Scientist: The target is the mannitol-specific cryptic phosphotransferase enzyme IIA component from Enterobacterales.

Target sequence: MTTLIDFFTPDAFSIHQSASDWQHAIDLTTESMIRNQHVEPRYSQAIKDSTNSTGPYYILAPGIAMPHARPEEGVKQTALSMTIIRDGVDFGHDNEPVYLLIGLAAKDADSHIYAIQALSEMLCEETCIDQLINATSVSELQEIVKRY

Starting minibinder: NKELKQMEKILAFLFKEAKAGDKDSAAIYFILVKMTTKKFPEKKEEYFKDAFEIYQLYKEEFGITAEEFIEFMEDIFNKNQ

Here is the predicted structure of the unmutated complex.
């Protein structure tokens, strides 16, 4: 049975005190996908290029972003990542700082729809978002995600 | 409301990208519609209607029926079904 946690490799969860800028935050959230060869290295740059071209239209709510680029920009396999930046990251354009980045690389819609269902259940729970942002360890992040 | 306006700006962008064939934008659009309408229930009719239009463009790729999609949007879809 496929669950939300199955879309994350164990190294896809990370907690950082800060990032130097939003580009560094994108690098952090795509790093595990590149390491596990789920995306090519150019995928991180594709997200940055899209952000520079059209704006950060993946900040879904105050403090939460879902960075992604098109599948043809180097996606080889569907993957998710979760990155916490404790100090928050400024993406500009009147956005609140981002504390939670859920990186998304989507290859095919069939595997994608199950992950989207589980993500929507998680992200629509206000207490869950607060628990993720305030998690003290990667293990705590993983335990929260396992419930979906 | 500033938060609603910010969310609606992103919704408009994702809707346009989904209509242009971006399936990742379509998937994220559905998430954001659910988040927005949970926070602002008065927007539910407007955005669920738009979400259903996008679903119809991608229904074969998603592999779910219209009833299952409506259940997904209403938060009653059971992943064990």
């Amino acid at each position: 049975m496929t669950t939300l946690i199955d879309f994350f490799t164990p190294d896809a969860f990370s907690i950082h005190q800060s990032a130097s800028d939003w580009q560094h935050a994108i690098d952090l959230t795509t790093e595990s996908m590149i390491r596990n060869q789920h995306v090519e290295p150019r995928y991180s740059q594709a997200i940055k290029d899209s952000t520079n071209s059209t704006g950060p239209y993946y900040i879904l709510a105050p403090g939460i972003a879902m960075p992604h680029a098109r599948p043809e920009e180097g996606v080889k396999q569907t993957a998710l990542s979760m990155t916490i930046i404790r100090d928050g990251v400024d993406f500009g354009h009147d956005n609140e700082p981002v504390y939670l980045l859920i990186g998304l690389a989507a290859k095919d819609a069939d595997s994608h729809i199950y992950a989207i269902q589980a993500l929507s259940e998680m992200l629509c729970e206000e207490t869950c978002i607060d628990q993720l942002i305030n998690a003290t360890s990667v293990s705590e992040l993983q335990e929260i995600v396992k419930r979906y | 409301n500033k938060e609603l306006k910010q969310m609606e700006k992103i919704l408009a962008f994702l809707f346009k990208e989904a209509k242009a064939g971006d399936k990742d934008s379509a998937a994220i659009y559905f998430i954001l519609v659910k988040m927005t309408t949970k926070k602002f229930p008065e927007k539910k009719e407007e955005y669920f209607k738009d979400a259903f239009e996008i679903y119809q463009l991608y229904k074969e790729e998603f592999g779910i029926t219209a009833e299952e999609f409506i259940e997904f949007m209403e938060d009653i879809f059971n992943k064990n079904q």

Colleague: Every structure and binding outcome here comes from prediction, with nothing measured.

Scientist: What happens with asparagine in place of the binder's Ile10, which lies against the target's Tyr57?

Colleague: Predicted binding is about the same, so the starting design remains the baseline. Asn10 still reaches Tyr57 from helix 1 and adds a hydrogen bond to the backbone of target Ile59, which may offset the loss of nonpolar surface.

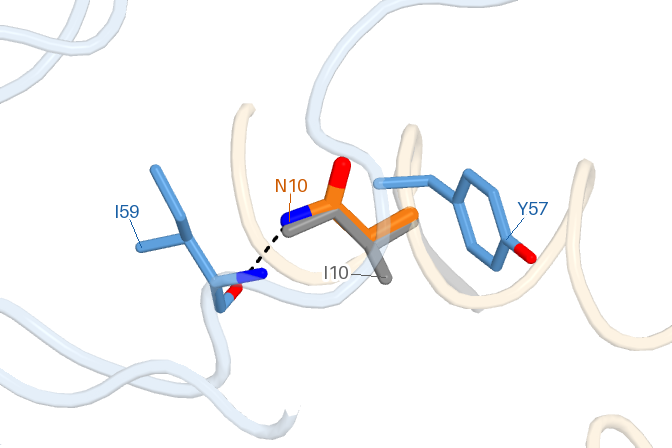
Asparagine in place of Ile10 near target Tyr57 and Ile59, with the old side chain gray, the new one orange and target residues blue. Throughout, dashed lines are the polar contacts of just the one model drawn; the text follows the consensus of the predictions, so the two can differ.

Scientist: How about isoleucine in place of Met35, with arginine in place of Asn80? Met35 meets target Leu60 and Leu123, while Asn80 grazes target Met1.

Colleague: That mutant is a poorer predicted binder and is set aside. Its placement on the target is too uncertain to describe contacts. Branched isoleucine may fit between the leucines less easily than flexible methionine, but either swap could be responsible.

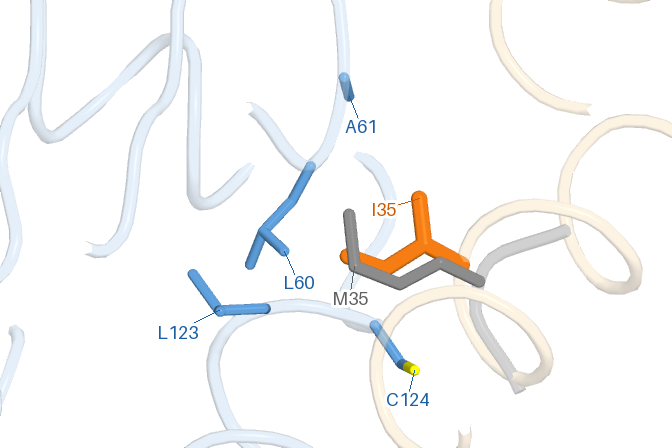
Isoleucine in place of Met35, with target Leu60, Ala61, Leu123 and Cys124.

Scientist: And methionine in place of Glu17, plus glutamate in place of Asp24? Glu17 forms a salt bridge with target Arg70, and Asp24 lightly brushes the surrounding loop, Ala106 and His112.

Colleague: The predicted effect is negative, and neither swap is kept. Again there is no reliable bound arrangement. Losing the charge pair or crowding the loop with a longer side chain might explain it.

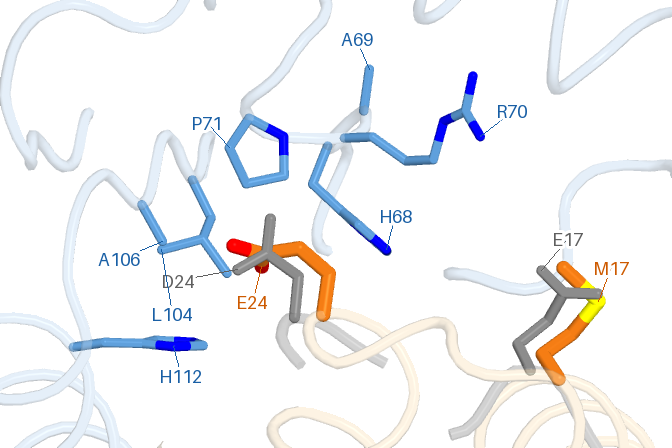
Methionine in place of Glu17 and glutamate in place of Asp24, with target His68, Arg70, Pro71 and His112.

Scientist: What about leucine in place of Lys34, the helix 2 residue that touches and hydrogen-bonds to target Ser120?

Colleague: This mutant is predicted to bind far better and becomes the baseline. Leu34 only skims target Ser120 and Cys124. In the binder's helix 4, however, Ile76 now meets Ser120 and Lys79 forms a salt bridge with target Glu121, though some other contacts disappear. Leucine may help the helices settle against the target, since its own contacts hardly explain so large a gain.

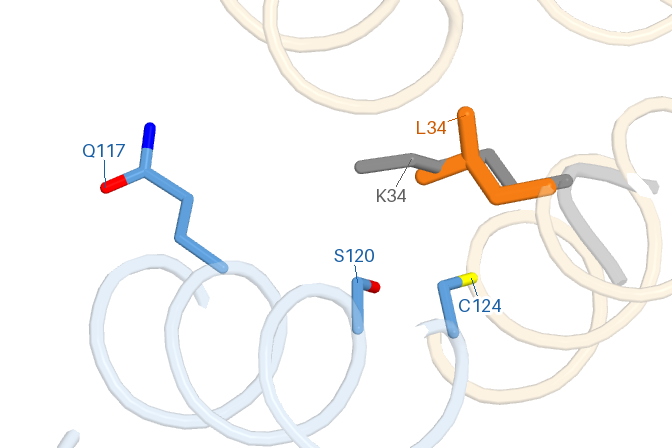
Leucine in place of Lys34, with target Gln117, Ser120 and Cys124.

Scientist: Suppose we have leucine in place of Glu3 and glutamine in place of Phe13. Glu3 touches target Pro62, and Phe13 rests on target Thr54 and Tyr57.

Colleague: The predicted effect is neutral, so the baseline stands. Leu3 keeps Pro62, while Gln13 keeps Tyr57 but loses Thr54. These helix 1 positions seem tolerant, although the swaps could be cancelling each other.

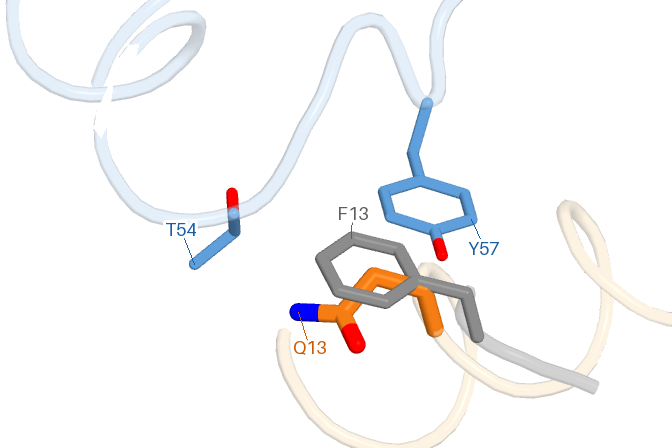
Glutamine in place of Phe13 in the paired mutant, with target Thr54 and Tyr57.

Scientist: Then what does glutamine in place of Phe13 do alone, at that same contact with Thr54 and Tyr57?

Colleague: It is predicted to bind about as well and isn't carried forward. Gln13 again touches only Tyr57, suggesting the aromatic ring is dispensable. The salt bridge from binder Glu17 to target Arg70 also disappears without evident cost.

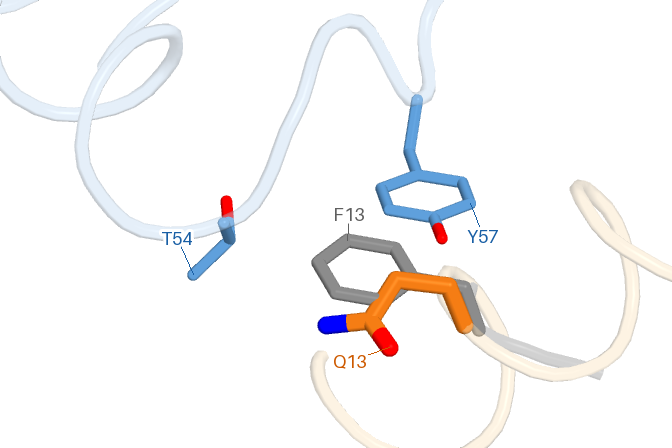
Glutamine in place of Phe13 alone, with target Thr54 and Tyr57.

Scientist: How does valine in place of Leu32 fare? That leucine sits on helix 2 against target Leu60.

Colleague: The mutant is predicted to bind worse, so Leu32 stays. Val32 still reaches Leu60, but binder Ile10, Glu17 and Asp24 lose their respective contacts with target Tyr57, Arg70 and Pro71. Valine branches close to the backbone, which may shift how the helix sits.

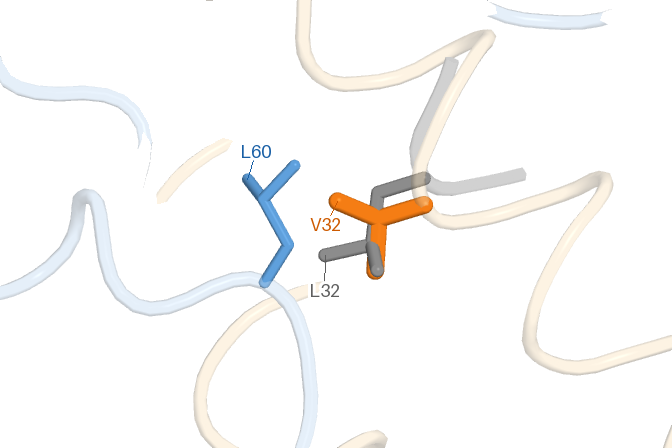
Valine in place of Leu32, with target Leu60.

Scientist: And valine in place of Ile64, a binder loop residue touching target Ile113?

Colleague: Predicted binding hardly moves, and the baseline holds. Val64 has no consistent target contact, while binder Phe30 picks up target Ile116. The loop contact may be minor, or the new one may compensate.

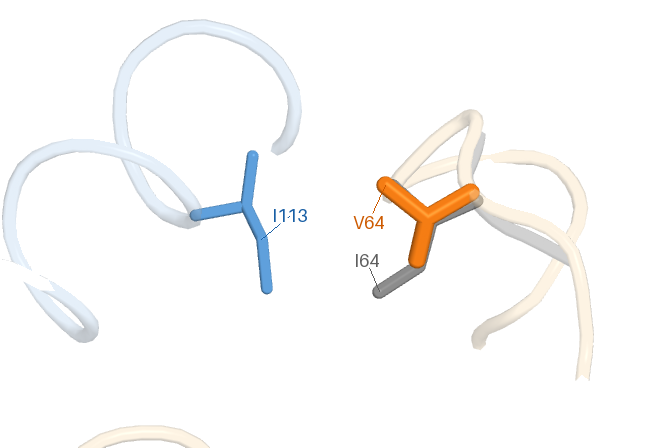
Valine in place of Ile64, with target Ile113.

Scientist: What about glycine in place of Leu14, which only grazes target Tyr57?

Colleague: That gives a far poorer predicted binder, and it is dropped. Gly14 makes no lasting contact, and binder Asp22, Asp24 and Ile28 lose packing against target Arg70, Pro71 and Leu60, respectively, despite gains elsewhere. Leu14 probably supports the binder's own fold. Glycine removes its bulk and tends to destabilize helices, so a residue can matter with little direct contact.

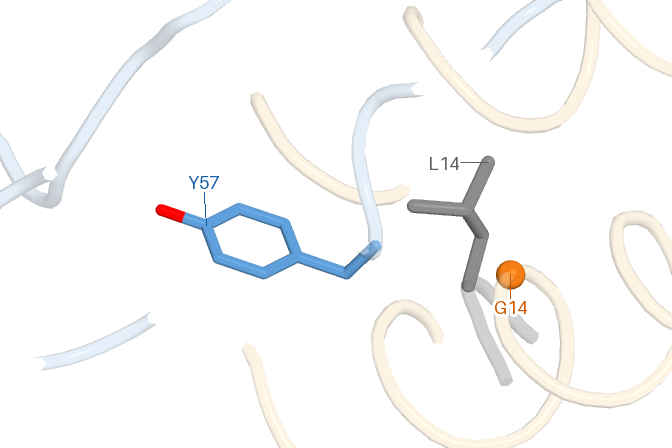
Glycine in place of Leu14, with target Tyr57.

Scientist: Take valine in place of Ile28 together with glycine in place of Leu32. Both old residues touch target Leu60, and Ile28 also meets target His68 and Leu104.

Colleague: The predicted effect is positive, and both swaps enter the baseline. Val28 keeps Leu60 and His68, while Gly32 just brushes Leu60. Binder Ile31 now reaches Leu60, Met7 meets target Ala61, and Gln6 hydrogen-bonds to target Asn95, though the Glu17 salt bridge goes. Less bulk may let neighbouring residues settle closer. Still, valine at position 32 is unfavorable, so smaller isn't automatically better, and neither swap can take the credit alone.

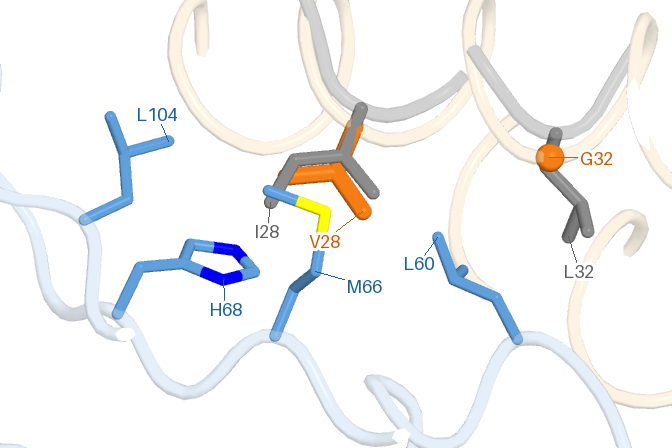
Valine in place of Ile28 and glycine in place of Leu32, with target Leu60, Met66, His68 and Leu104.

Scientist: What comes of asparagine in place of Asp24, which in this baseline leans on target Pro71?

Colleague: It makes a better predicted binder, which becomes the baseline. Asn24 keeps Pro71, adds target His68 and hydrogen-bonds to the backbone of target Ala69 and Ala106. Its neighbours Lys23 and Ser25 gain hydrogen bonds to the target's Lys107 backbone and His68, respectively. Asparagine is about the size of aspartate but can donate hydrogen bonds to backbone carbonyls, and it probably costs less to bury because it is uncharged.

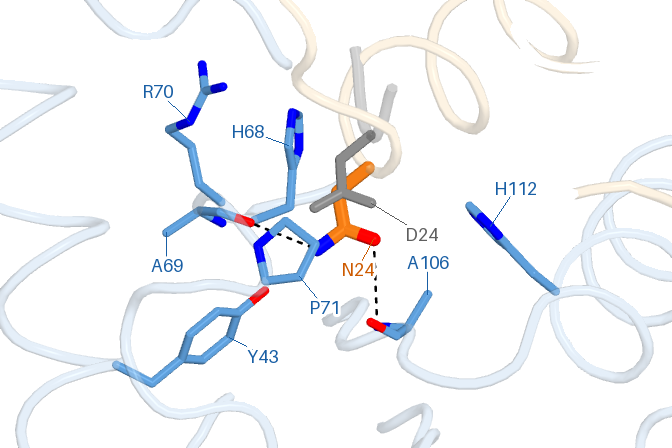
Asparagine in place of Asp24, with target His68, Ala69, Pro71 and Ala106 among the residues shown.

Scientist: On this baseline, Ile10 touches both Tyr57 and Ile59 of the target. What does asparagine in place of Ile10 do here?

Colleague: The predicted effect is again neutral, and Ile10 stays. Asn10 holds Tyr57 and bonds to the Ile59 backbone, while the binder loses some contact with target Cys124. It looks like an even trade.

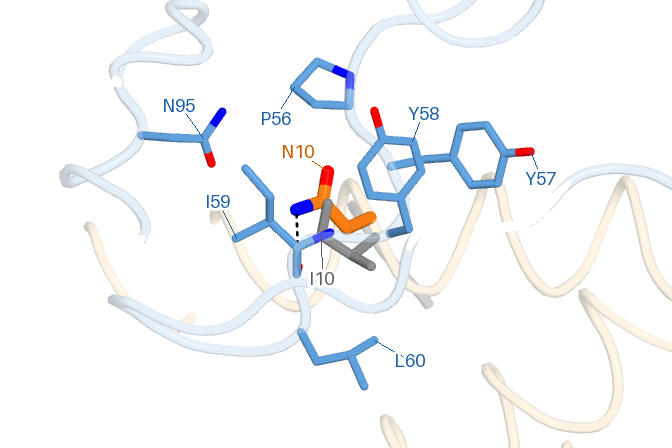
Asparagine in place of Ile10, with target Pro56 through Leu60 and Asn95.

Scientist: And glutamine in place of Phe13 here, where the ring still lies on target Thr54 and Tyr57?

Colleague: It is a comparable predicted binder, so nothing is adopted. Gln13 retains only Tyr57. Seeing this on different baselines strengthens the inference that the Thr54 contact adds little.

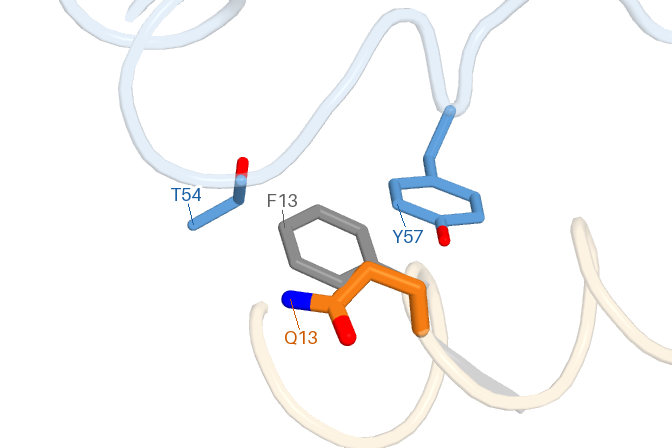
Glutamine in place of Phe13, beside target Thr54 and Tyr57.

Scientist: How about isoleucine in place of Glu61, which touches target Ala109 from helix 3?

Colleague: Binding is predicted to stay much the same, and Glu61 remains. Ile61 meets the same alanine and finds no new partner. Such a small target side chain may offer little extra surface for a hydrophobic residue to cover.

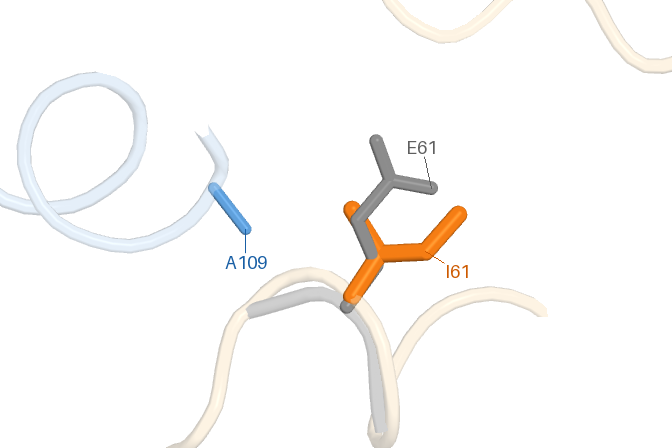
Isoleucine in place of Glu61, with target Ala109.

Scientist: What about asparagine in place of Lys38? The lysine lies against target Cys124 and hydrogen-bonds to its backbone.

Colleague: The mutant is predicted to bind similarly, leaving the baseline as it is. Asn38 preserves both interactions, which suggests that this helix 2 position can do its job without a positive charge.

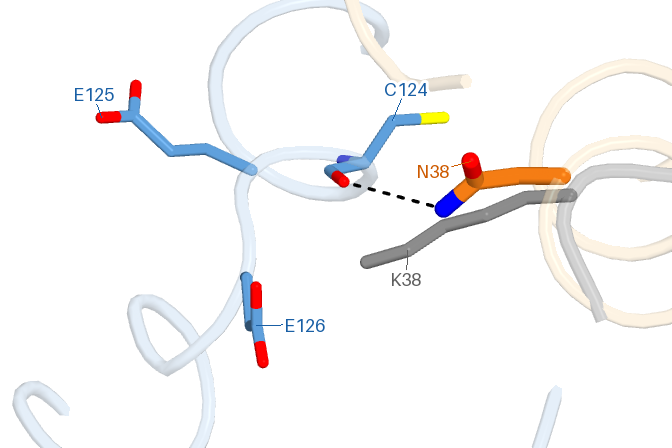
Asparagine in place of Lys38, with target Cys124, Glu125 and Glu126.

Scientist: And valine in place of Phe30, whose ring rests on target Ile116?

Colleague: There is little predicted effect, and Phe30 is retained. Val30 scarcely reaches Ile116, but binder Phe62 now touches it, perhaps covering for the missing ring. Some contacts elsewhere go, including the bond from binder Asn24 to target Ala106, with no clear penalty.

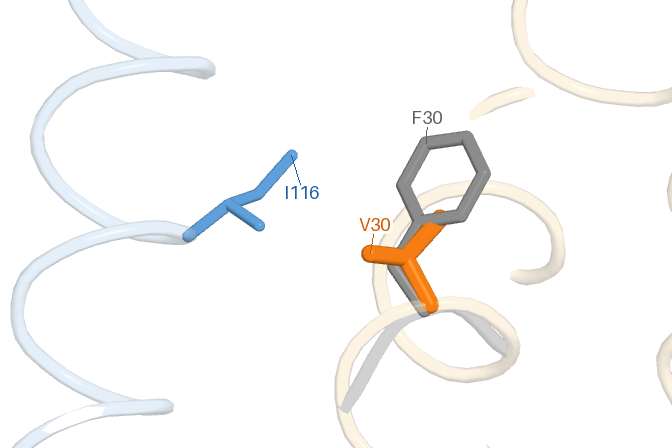
Valine in place of Phe30, with target Ile116.

Scientist: What does asparagine in place of Gln6 do, given that Gln6 hydrogen-bonds to target Asn95?

Colleague: Predicted binding is essentially unchanged, as is the baseline. The shorter Asn6 has no stable target contact, and binder Ile10 loses target Ile59. The hydrogen bond may be worth little because water can satisfy both partners instead.

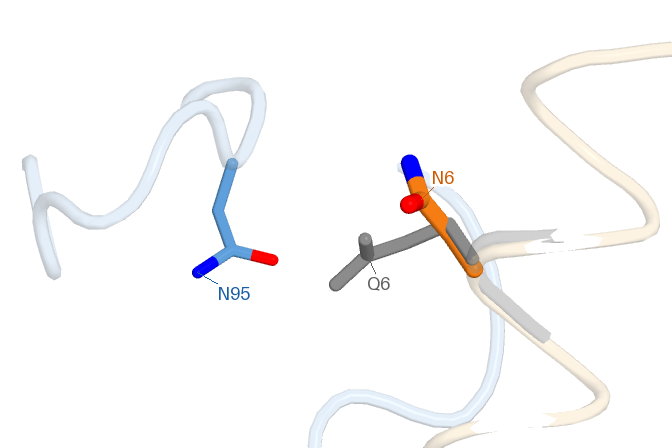
Asparagine in place of Gln6, with target Asn95.

Scientist: Consider serine in place of Ile31 with tryptophan in place of Glu61. Ile31 sits among target Leu60, Met66 and Leu119, and Glu61 touches target Ala109.

Colleague: This mutant is predicted to bind worse and isn't kept. Ser31 trades those nonpolar contacts for a hydrogen bond to target Ser120, and Trp61 lies on target Asp108 and Ala109. Binder Lys23 and Lys38 also lose their hydrogen bonds to the target backbone. Vacating the hydrophobic patch is a likely cause, but the bulky tryptophan could contribute.

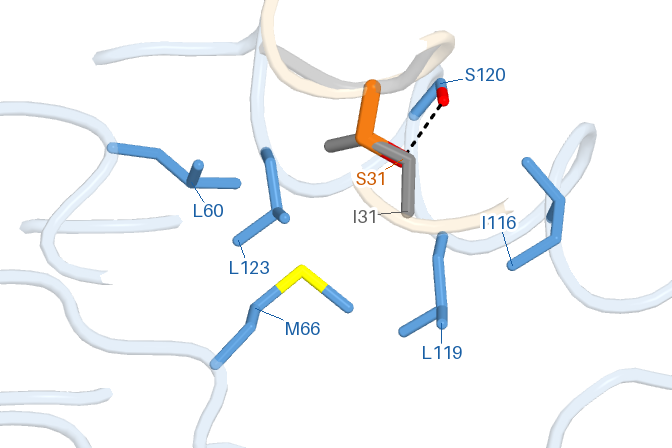
Serine in place of Ile31, with target Leu60, Met66, Leu119 and Ser120 among the residues shown.

Scientist: Which design comes out best overall?

Colleague: The one with asparagine in place of Asp24, valine in place of Ile28, glycine in place of Leu32 and leucine in place of Lys34. It is predicted to bind far better than the start, with a confidently modelled interface.

Its sequence: NKELKQMEKILAFLFKEAKAGDKNSAAVYFIGVLMTTKKFPEKKEEYFKDAFEIYQLYKEEFGITAEEFIEFMEDIFNKNQ

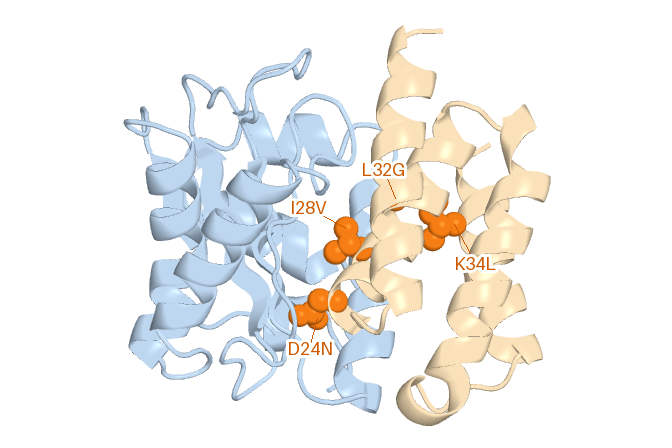
The whole final complex, with the target pale blue, the binder pale orange and side chains that differ from the start as orange spheres.

Scientist: So what does this target want from a binder?

Colleague: The predictions favor an interface centered on the binder's helix 2. Nonpolar Val28, Ile31 and Met35 cover the target patch of Leu60, Met66, Leu119 and Leu123, with Val28 and Gly32 favored as a pair. At position 24 they favor a neutral amide that bonds to the target's loop backbone, and at 34 leucine over lysine. On the flanks, helix 1 lies along target Tyr57, while hydrophobic Phe62, Phe72 and Ile76 meet the target helix running from His112 to Cys124.

Binder positions 6, 10, 13, 30, 38, 61 and 64 each tolerate the single swap described, without predicted gain. The predictions argue against glycine at 14, where leucine probably supports the fold, and against valine at 32. They also disfavor serine at 31 with tryptophan at 61, isoleucine at 35 with arginine at 80, and methionine at 17 with glutamate at 24, though those warnings apply only to the pairs.